Engineer: This site on an antirestriction protein from Vibrio mixes exposed aromatic rings with charged and polar groups. How can an antibody Fv cover the rings while giving the polar groups partners to replace the water they lose?

The target sequence is: MIVPSKDRLDFLPSMCGTKKSNFNLFEANLYRLAENKITGYSGSYWEFCKHETSIGTAYWLYPNLGDVELTQADNWFHEVVKDETAGIALSLMMLNLFIWYWHDKQDSELQRHYQNRYDALREYALTRSDADTIFRFLD

The starting heavy and light chains are: VH: EVQLVESGGGLVQPGGSLRLSCAASGFTVSSYPMHWVRQAPGKGLEWVAATDPKDDETTYADSVKGRFTISADTSKNTAYLQMNSLRAEDTAVYYCARNKGYSGTAMAYWGQGTLVTVSS VL: DIQMTQSPSSLSASVGDRVTITCRASQSSVIGVAWYQQKPGKAPKLLIYSIDRLQSGVPSRFSGSRSGTDFTLTISSLQPEDFATYYCQQNTLPLTFGQGTKVEIK

Modelled complex:
């Protein structure tokens, strides 16, 4: 479900925790990841999305670009996909990187937080019709 | 039915060369990434090389880079591993494997392997 | 190269036991693993891909999971045919395997 305009300010605190430096870091690195993985990316409006799962709320973002060329050289992924498909894949990749980041900082509370967000989004992604595409990107 | 049959293994002296073949059936070799994986006697699995058929891109383990060349011949539906400057530590069973899908790196189909022995 | 540190190197267990094998990734670029079973004299067989997705034809007693930087293969109720060596494989080129875990049935 796309988050309404009136609720967008609460989205990153809900996904990443309320500390401003933490969710700003997440957002900035997600956009850098998009520059790397989406061919020709030069900025976009991003939709903020959530969905309830049995193990928590799944949160993801996607660039409002329509179809995009998504690449992962490290596993031969190179396909044109829907923007939301790319967004879920990049959000999962970003959540994974933040599990590692807070592991390396020895902050077990933040590591667990991002683990929980990762697990919820992964659970949701497995139920989608584009699940195969998402996991071929991450695989 | 997907099948992979390796051939071309044997005894070779250090510094020698050998070409391994992987004959594929049940799919077109140009459609999927192909891998070579080796296993020294009594040891674990070691990934050696892969080729992406879409762009003919190749990737190698550091231990073989510059000495080994992976390729594929679509007309013969066969992948190859050219091994040059062979060393004793290259002694292993060499498996050919096909990627599960067009992308990702899991290897769902394997041949039974061909033994390469590098010995004086 | 990314290192996958697999443990234990060997274990013995009884039929019906729950068995757990762990691989720890050395770098953040690892976002998924595959698990393989290999019996003596045979080629490896893919069990699990993408952390927890079961390959077609693999019994449901096999499962995969992730916690932090650790990836786990679990056999919920060990069977006699599960005697084998198990390898994890990280998903980023150039690929690497864990060192292997030999599972022996008592």
């Amino acid at each position: 479900m796309i988050v309404p305009s009136k609720d967008r300010l609460d989205f990153l605190p809900s996904m990443c925790g309320t500390k401003k430096s933490n969710f700003n870091l997440f957002e900035a690195n997600l956009y850098r990841l998009a520059e790397n993985k989406i061919t020709g990316y030069s900025g976009s409006y991003w939709e903020f999305c959530k969905h309830e799962t049995s193990i928590g709320t799944a949160y993801w973002l996607y660039p409002n670009l329509g179809d995009v060329e998504l690449t992962q050289a490290d596993n031969w992924f190179h396909e044109v996909v829907k923007d939301e498909t790319a967004g879920i894949a990049l959000s999962l990749m970003m959540l994974n990187l933040f599990i590692w980041y807070w592991h390396d900082k020895q902050d077990s509370e933040l590591q667990r937080h991002y683990q929980n967000r990762y697990d919820a989004l992964r659970e949701y992604a497995l139920t989608r019709s584009d699940a195969d595409t998402i996991f071929r990107f991450l695989d | 039915e997907v099948q992979l049959v390796e051939s071309g293994g044997g005894l070779v002296q250090p510094g020698g060369s050998l070409r391994l073949s992987c004959a594929a059936s049940g799919f077109t070799v140009s459609s999927y990434p192909m891998h070579w994986v080796r296993q020294a006697p009594g040891k674990g699995l070691e990934w050696v090389a892969a080729t992406d058929p879409k762009d003919d891109e190749t990737t190698y383990a550091d231990s073989v880079k510059g000495r080994f060349t992976i390729s594929a011949d679509t007309s013969k539906n066969t992948a190859y591993l050219q091994m040059n400057s062979l060393r004793a530590e290259d002694t292993a069973v060499y498996y050919c494997a096909r990627n599960k899908g067009y992308s990702g790196t899991a290897m769902a189909y394997w041949g039974q392997g061909t033994l390469v022995t590098v010995s004086s | 190269d990314i290192q996958m540190t697999q443990s234990p190197s060997s274990l013995s267990a009884s039929v019906g036991d729950r068995v757990t094998i762990t691989c720890r990734a050395s770098q953040s670029s690892v976002i998924g693993v595959a698990w393989y079973q290999q019996k003596p004299g045979k080629a490896p067989k893919l069990l699990i891909y993408s952390i927890d997705r079961l390959q077609s034809g693999v019994p449901s007693r096999f499962s995969g999971s992730r916690s932090g930087t650790d990836f786990t293969l679990t056999i919920s109720s060990l069977q006699p045919e599960d005697f084998a060596t198990y390898y994890c494989q990280q998903n980023t080129l150039p690929l690497t395997f864990g060192q292997g875990t030999k599972v022996e049935i008592k």

Analyst: All structures and outcomes here are model-based predictions, untested by experiment. Numbering runs sequentially along each chain. At the start, the heavy chain surrounds target Trp76, on a strand, while the light chain spans helices bearing Asn96, Trp100 and Arg122 and reaches the terminal Asp139.

Engineer: Do light-chain N91K and L93F, in CDR-L3, leave affinity intact?

Analyst: No, predicted affinity drops sharply. Asn91 originally hydrogen-bonds to the backbone of target Leu138 and Asp139, while Leu93 lies against target Asp74 and Trp76. The variant has no reliable docking, so neither substitution can be singled out. The starting sequence remains the working design.

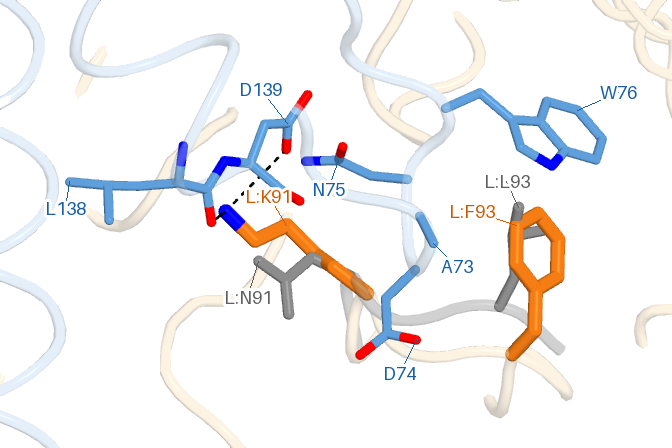
Light-chain N91K and L93F near target Asp74, Trp76 and Asp139, with old side chains gray, new ones orange and target residues blue. Each close-up shows one of several predicted models, with close polar atoms joined by dashes; only those that persist from model to model count as bonds in the text.

Engineer: Is binding gained or reduced with heavy-chain H35F in CDR-H1 and N99L in CDR-H3?

Analyst: Greatly reduced, the model predicts, so neither stays. Phe35 meets target Trp76 as histidine does, but Leu99 loses asparagine's faint touch there. Despite new contacts elsewhere, CDR-L3 loosens its hold on target Asp74. Greasier side chains near a tryptophan apparently guarantee nothing.

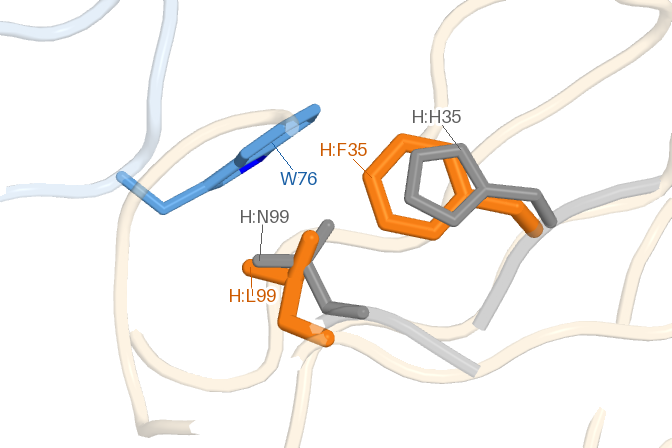
Heavy-chain H35F and N99L beside target Trp76.

Engineer: Up, down or flat for heavy-chain A50W and light-chain D52T, each in its chain's second CDR?

Analyst: Far down in predicted binding, with no dependable pose, and both are dropped. Ala50 already touches target Trp76, so an indole may not fit. Threonine also lacks the charge behind Asp52's salt bridge to target Arg122. Either could be responsible.

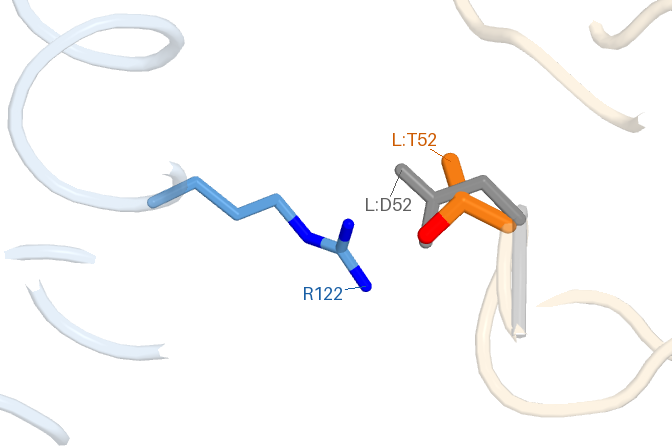
Light-chain D52T near target Arg122, with the variant laid onto the earlier design's pose.

Engineer: Does affinity survive heavy-chain P33V in CDR-H1 and Y102S in CDR-H3?

Analyst: Yes, predicted affinity is about the same. Valine takes over proline's contact with target Trp76. Tyr102 only grazes that ring, and serine merely brushes it and target Glu79 and Arg136, so the tyrosine seems dispensable. The working design is unchanged.

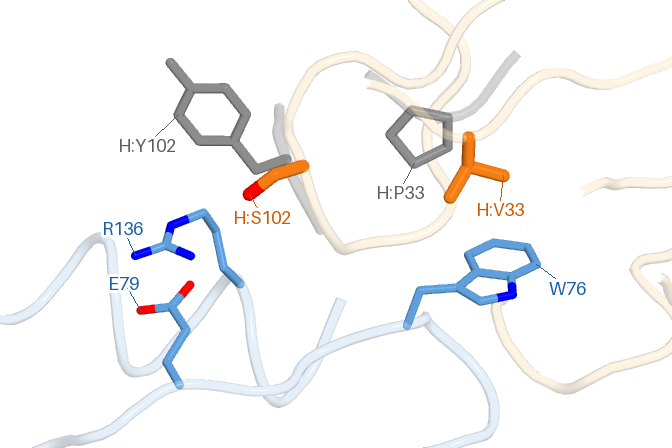
Heavy-chain P33V and Y102S near target Trp76, Glu79 and Arg136.

Engineer: Is binding gained or reduced with heavy-chain Y102S plus light-chain G32S, in CDR-L1, and N91K?

Analyst: Gained, by prediction, and this becomes the working design. Ser32 hydrogen-bonds to target Asp139, where glycine has no stable contact. Lys91 trades asparagine's bonds to the target backbone for a salt bridge with Asp139, and light-chain Ser50 bonds there too. Heavy-chain Ser102 stays peripheral. Surrounding an acidic residue with donors and positive charge plausibly helps, though no substitution is isolated. Lys91 is evidently acceptable here, making Phe93 the likelier culprit earlier.

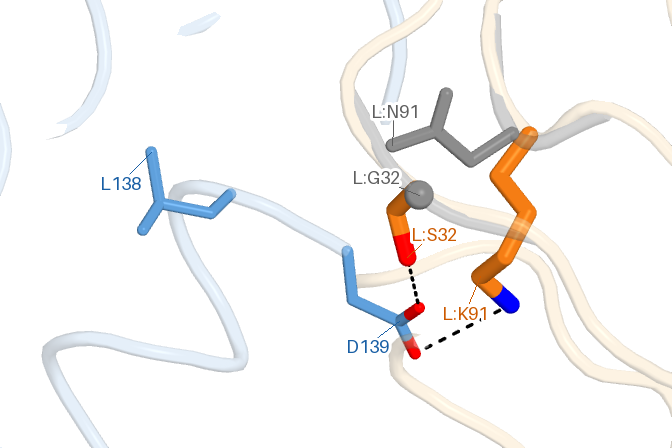
Light-chain N91K and G32S beside target Leu138 and Asp139.

Engineer: Up, down or flat with light-chain I51L and R53Y, in CDR-L2?

Analyst: Steeply down, in the prediction, and neither is kept. Leu51 still rests on target Arg122, and Tyr53 on target Leu126, like their predecessors. But light-chain Ser32 and the Ser50 backbone lose their bonds to target Asp139, suggesting that reshaping this loop disturbs its neighbours.

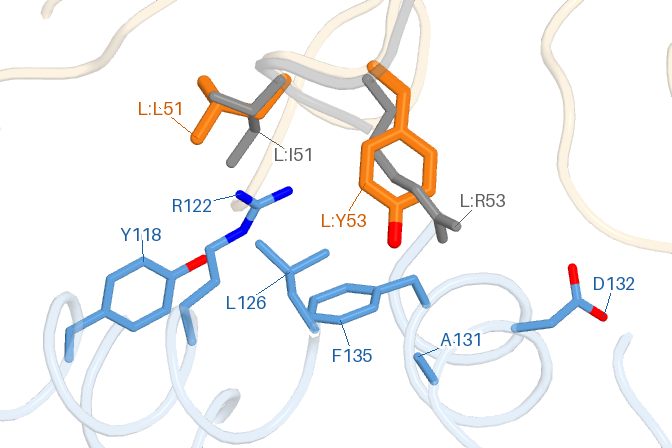
Light-chain R53Y and I51L near target Arg122, Leu126 and Phe135.

Engineer: Do heavy-chain H35L and S103I, the latter in CDR-H3, with light-chain I51Y preserve affinity?

Analyst: No, predicted affinity plunges and the pose becomes uncertain, so all are discarded. Isoleucine cannot reproduce Ser103's hydrogen bond to target Arg136. The other substitutions alter the shapes facing target Trp76 and Arg122, so the cause remains open.

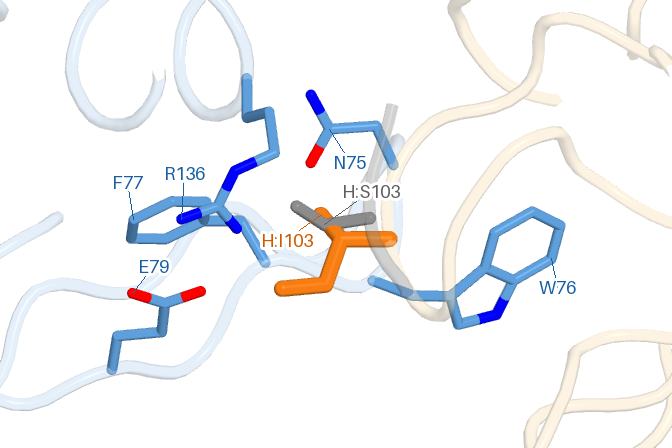
Heavy-chain S103I near target Phe77 and Arg136.

Engineer: Is binding gained or reduced by heavy-chain P33V with light-chain R53S?

Analyst: Much reduced, as modelled, and the working design stands. Val33 again covers target Trp76, but Ser53 gives up arginine's packing against target Leu126. Light-chain bonds from Ser50 to target Asp139 and from Leu93 to target Asp74 also disappear. Since Val33 is tolerated earlier, I suspect serine is too short at position 53.

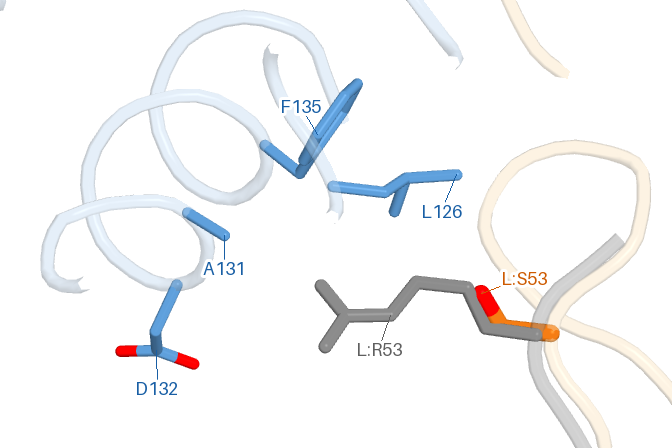
Light-chain R53S near target Leu126 and Phe135.

Engineer: Up, down or flat for heavy-chain G104N in CDR-H3 and light-chain S28M in CDR-L1?

Analyst: Far down, by prediction, with no trustworthy docking, so neither is adopted. Gly104 makes a main-chain hydrogen bond with target Asn75, a close approach that a side chain might obstruct. Ser28 sits against target Trp100, where methionine may also be too bulky.

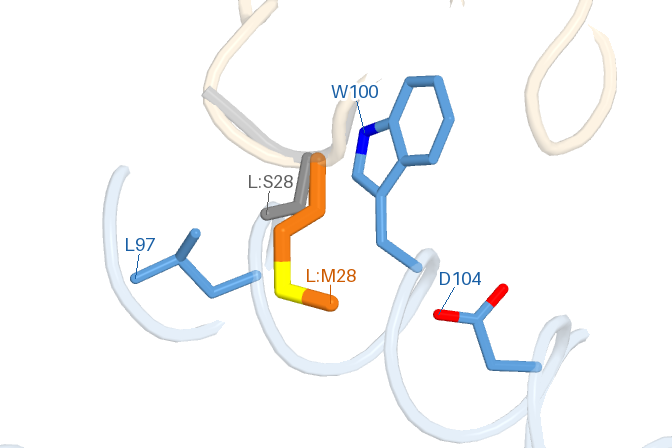
Light-chain S28M near target Leu97 and Trp100.

Engineer: Do heavy-chain S103T and light-chain L93G leave affinity intact?

Analyst: No, predicted affinity drops, and both are set aside. Thr103 retains serine's contacts with target Phe77 and Arg136 and also reaches Trp76. Gly93 keeps a backbone bond to target Asp74 but loses leucine's packing on Asp74 and Trp76. That lost cover may explain the decline, though several other contacts fade too.

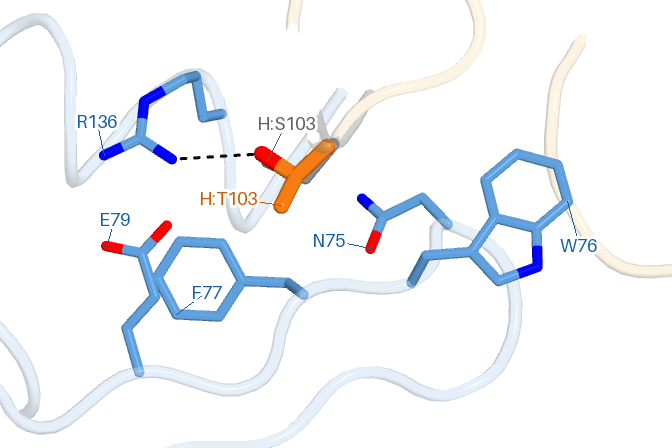
Heavy-chain S103T near target Trp76, Phe77 and Arg136.

Engineer: Is binding gained or reduced with light-chain V30I, in CDR-L1, and R53M?

Analyst: The model predicts a gain, and both enter the working design. Val30 only skims target Asn96 and Trp100, whereas Ile30 bonds to both through its backbone and packs against the indole. Met53 settles on target Phe135 in place of arginine's contact with Leu126. Nonpolar cover for these rings may outweigh the losses, which include heavy-chain Ser103's bond to target Arg136 and light-chain Ile51's packing on target Arg122.

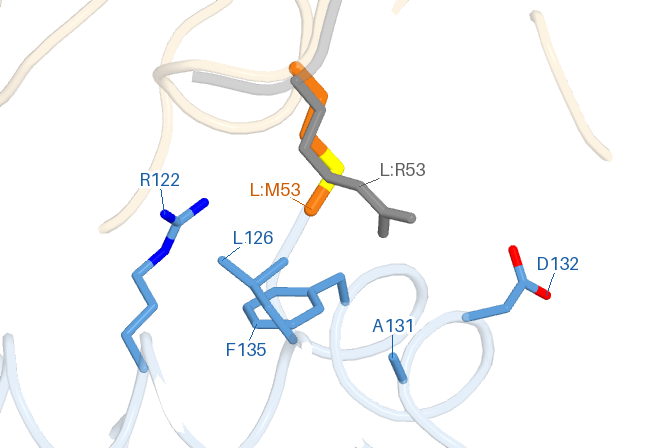
Light-chain R53M near target Leu126 and Phe135.

Engineer: Up, down or flat with light-chain Y49L in the framework, S50G in CDR-L2 and L93A?

Analyst: Sharply down in predicted binding, and none carries forward. Leu49, like tyrosine, hardly reaches target Asp139. Gly50 keeps the backbone bond to target Arg122 but loses serine's bonds to Asp139, and light-chain Ser32 loses its own. Ala93 only grazes target Asp74, without leucine's reach to Trp76. A new bond from heavy-chain Thr105 to Asp139 apparently cannot compensate.

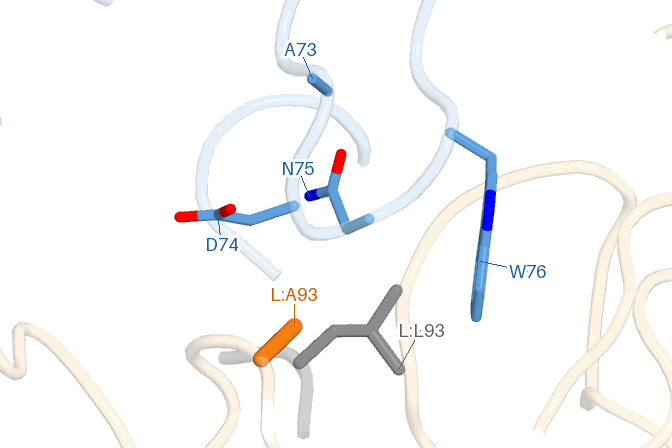
Light-chain L93A near target Asp74 and Trp76.

Engineer: Do heavy-chain T105I, in CDR-H3, and light-chain S28G leave affinity intact?

Analyst: Predicted affinity actually increases, giving a new working design. Ile105 keeps threonine's packing on target Asn75 and Trp76 and adds a main-chain bond with target Asp139, while heavy-chain Ser103 regains target Arg136. Gly28 largely withdraws from target Trp100, and light-chain Ser29 takes its place. CDR-L3 loses some grip on target Asp74 and Trp76. Isoleucine may seat its loop better, but glycine's flexibility could also contribute.

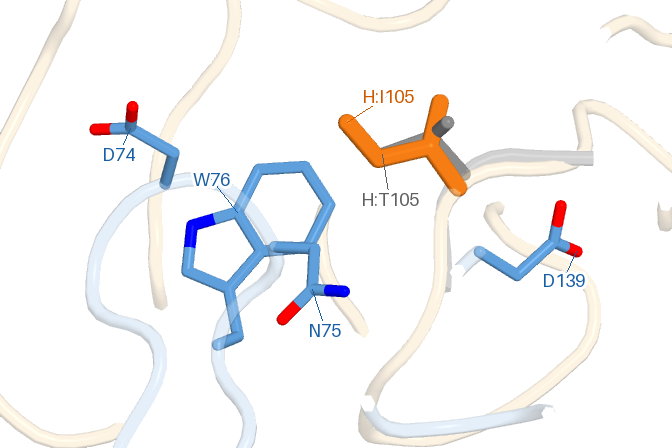
Heavy-chain T105I near target Asn75, Trp76 and Asp139.

Engineer: Is binding gained or reduced with heavy-chain I105S and light-chain G28W?

Analyst: Reduced, according to the model, so the working design holds. Ser105 loses isoleucine's packing and backbone bond, leaving only faint contact with target Asn75, Trp76 and Asp139. Trp28, for all its size, engages target Trp100 as little as glycine does. This fits a need for bulk at heavy-chain position 105, without proving it.

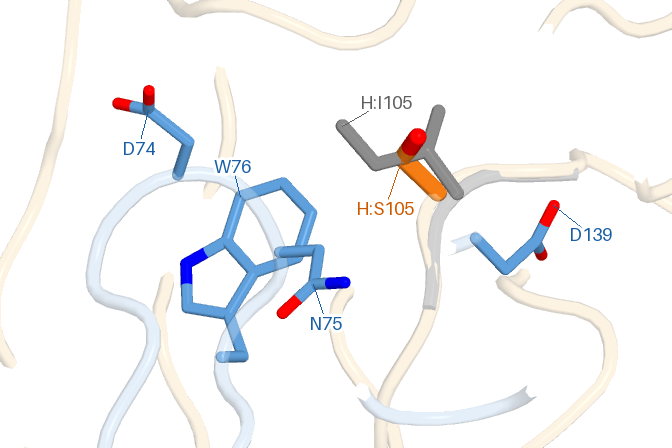
Heavy-chain I105S near target Asn75, Trp76 and Asp139.

Engineer: Up, down or flat for heavy-chain D52P, in CDR-H2, and S103H with light-chain G28K?

Analyst: Far down, as computed, and none is retained. Pro52 touches target Trp76 as aspartate does, and Lys28 stays as marginal to target Trp100 as glycine. His103 contacts target Trp76 and Phe77 but loses serine's bond to Arg136, and heavy-chain Ile105 loses its bond to target Asp139. The larger ring may displace CDR-H3, though proline could also strain CDR-H2.

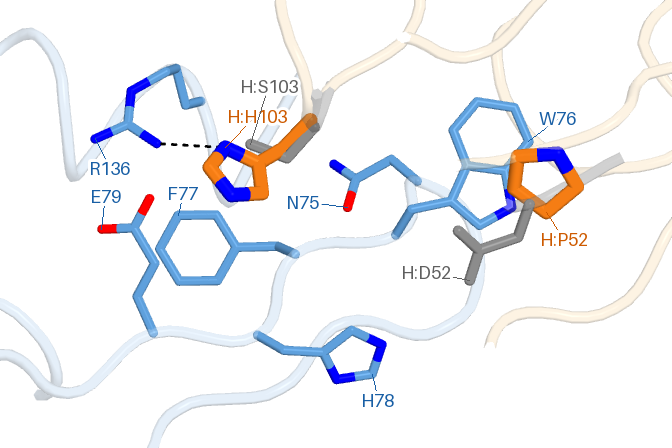
Heavy-chain S103H and D52P near target Trp76, Phe77 and Arg136.

Engineer: Does affinity hold with heavy-chain G104E plus light-chain S29Q, in CDR-L1, and L93F?

Analyst: No, predicted affinity falls steeply, with no credible pose, and the working design stays. Beforehand, Gly104 bonds to target Asn75, Ser29 engages target Asn96 and Trp100, and Leu93 touches target Asp74. Each replacement is larger, so crowding is plausible. Both Phe93 designs and both designs replacing Gly104 lose their pose, always with other substitutions present.

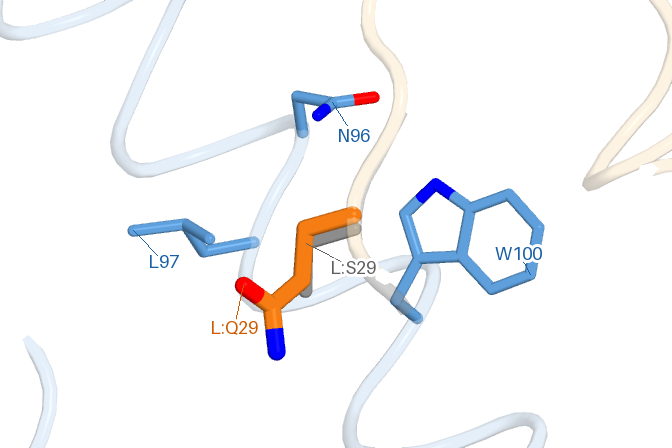
Light-chain S29Q near target Asn96 and Trp100.

Engineer: Which design is best overall?

Analyst: The one combining heavy-chain Y102S and T105I with light-chain S28G, V30I, G32S, R53M and N91K. It is predicted to bind far better than the start, with a confidently modelled interface.

Its sequences are: VH: EVQLVESGGGLVQPGGSLRLSCAASGFTVSSYPMHWVRQAPGKGLEWVAATDPKDDETTYADSVKGRFTISADTSKNTAYLQMNSLRAEDTAVYYCARNKGSSGIAMAYWGQGTLVTVSS VL: DIQMTQSPSSLSASVGDRVTITCRASQGSIISVAWYQQKPGKAPKLLIYSIDMLQSGVPSRFSGSRSGTDFTLTISSLQPEDFATYYCQQKTLPLTFGQGTKVEIK

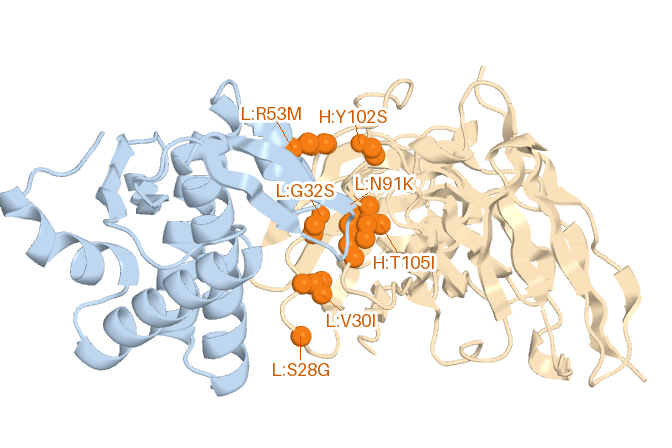
The final complex, with the target pale blue, the binder pale orange and side chains that differ from the start as orange spheres.

Engineer: So what does this target want from a binder?

Analyst: The predictions favor fitted, mostly nonaromatic cover for its rings. Heavy-chain Pro33, His35, Ala50, Asp52 and Ile105 surround target Trp76. Light-chain Ser29, Ile30 and framework Thr69 meet target Trp100, light-chain Ile31 covers target Met93 and Leu138, and light-chain Met53 lies on target Phe135.

They also favor partners for its polar groups: light-chain Lys91, Ser32 and the Ser50 backbone for target Asp139, light-chain Asp52 for target Arg122, and light-chain framework Arg66 for target Asn96. In the heavy chain, a small hydroxyl side chain at 103 suits target Arg136, and glycine at 104 suits the backbone of Asn75.

Because the substitutions come in groups, the cautions are inferences. The predictions argue against adding bulk at heavy-chain 50, 103 and 104 or light-chain 28 and 29, replacing heavy-chain His35 or light-chain Ile51 and Leu93, cutting heavy-chain 105 or light-chain 53 down to serine, and stripping target Asp139 or Arg122 of its partners.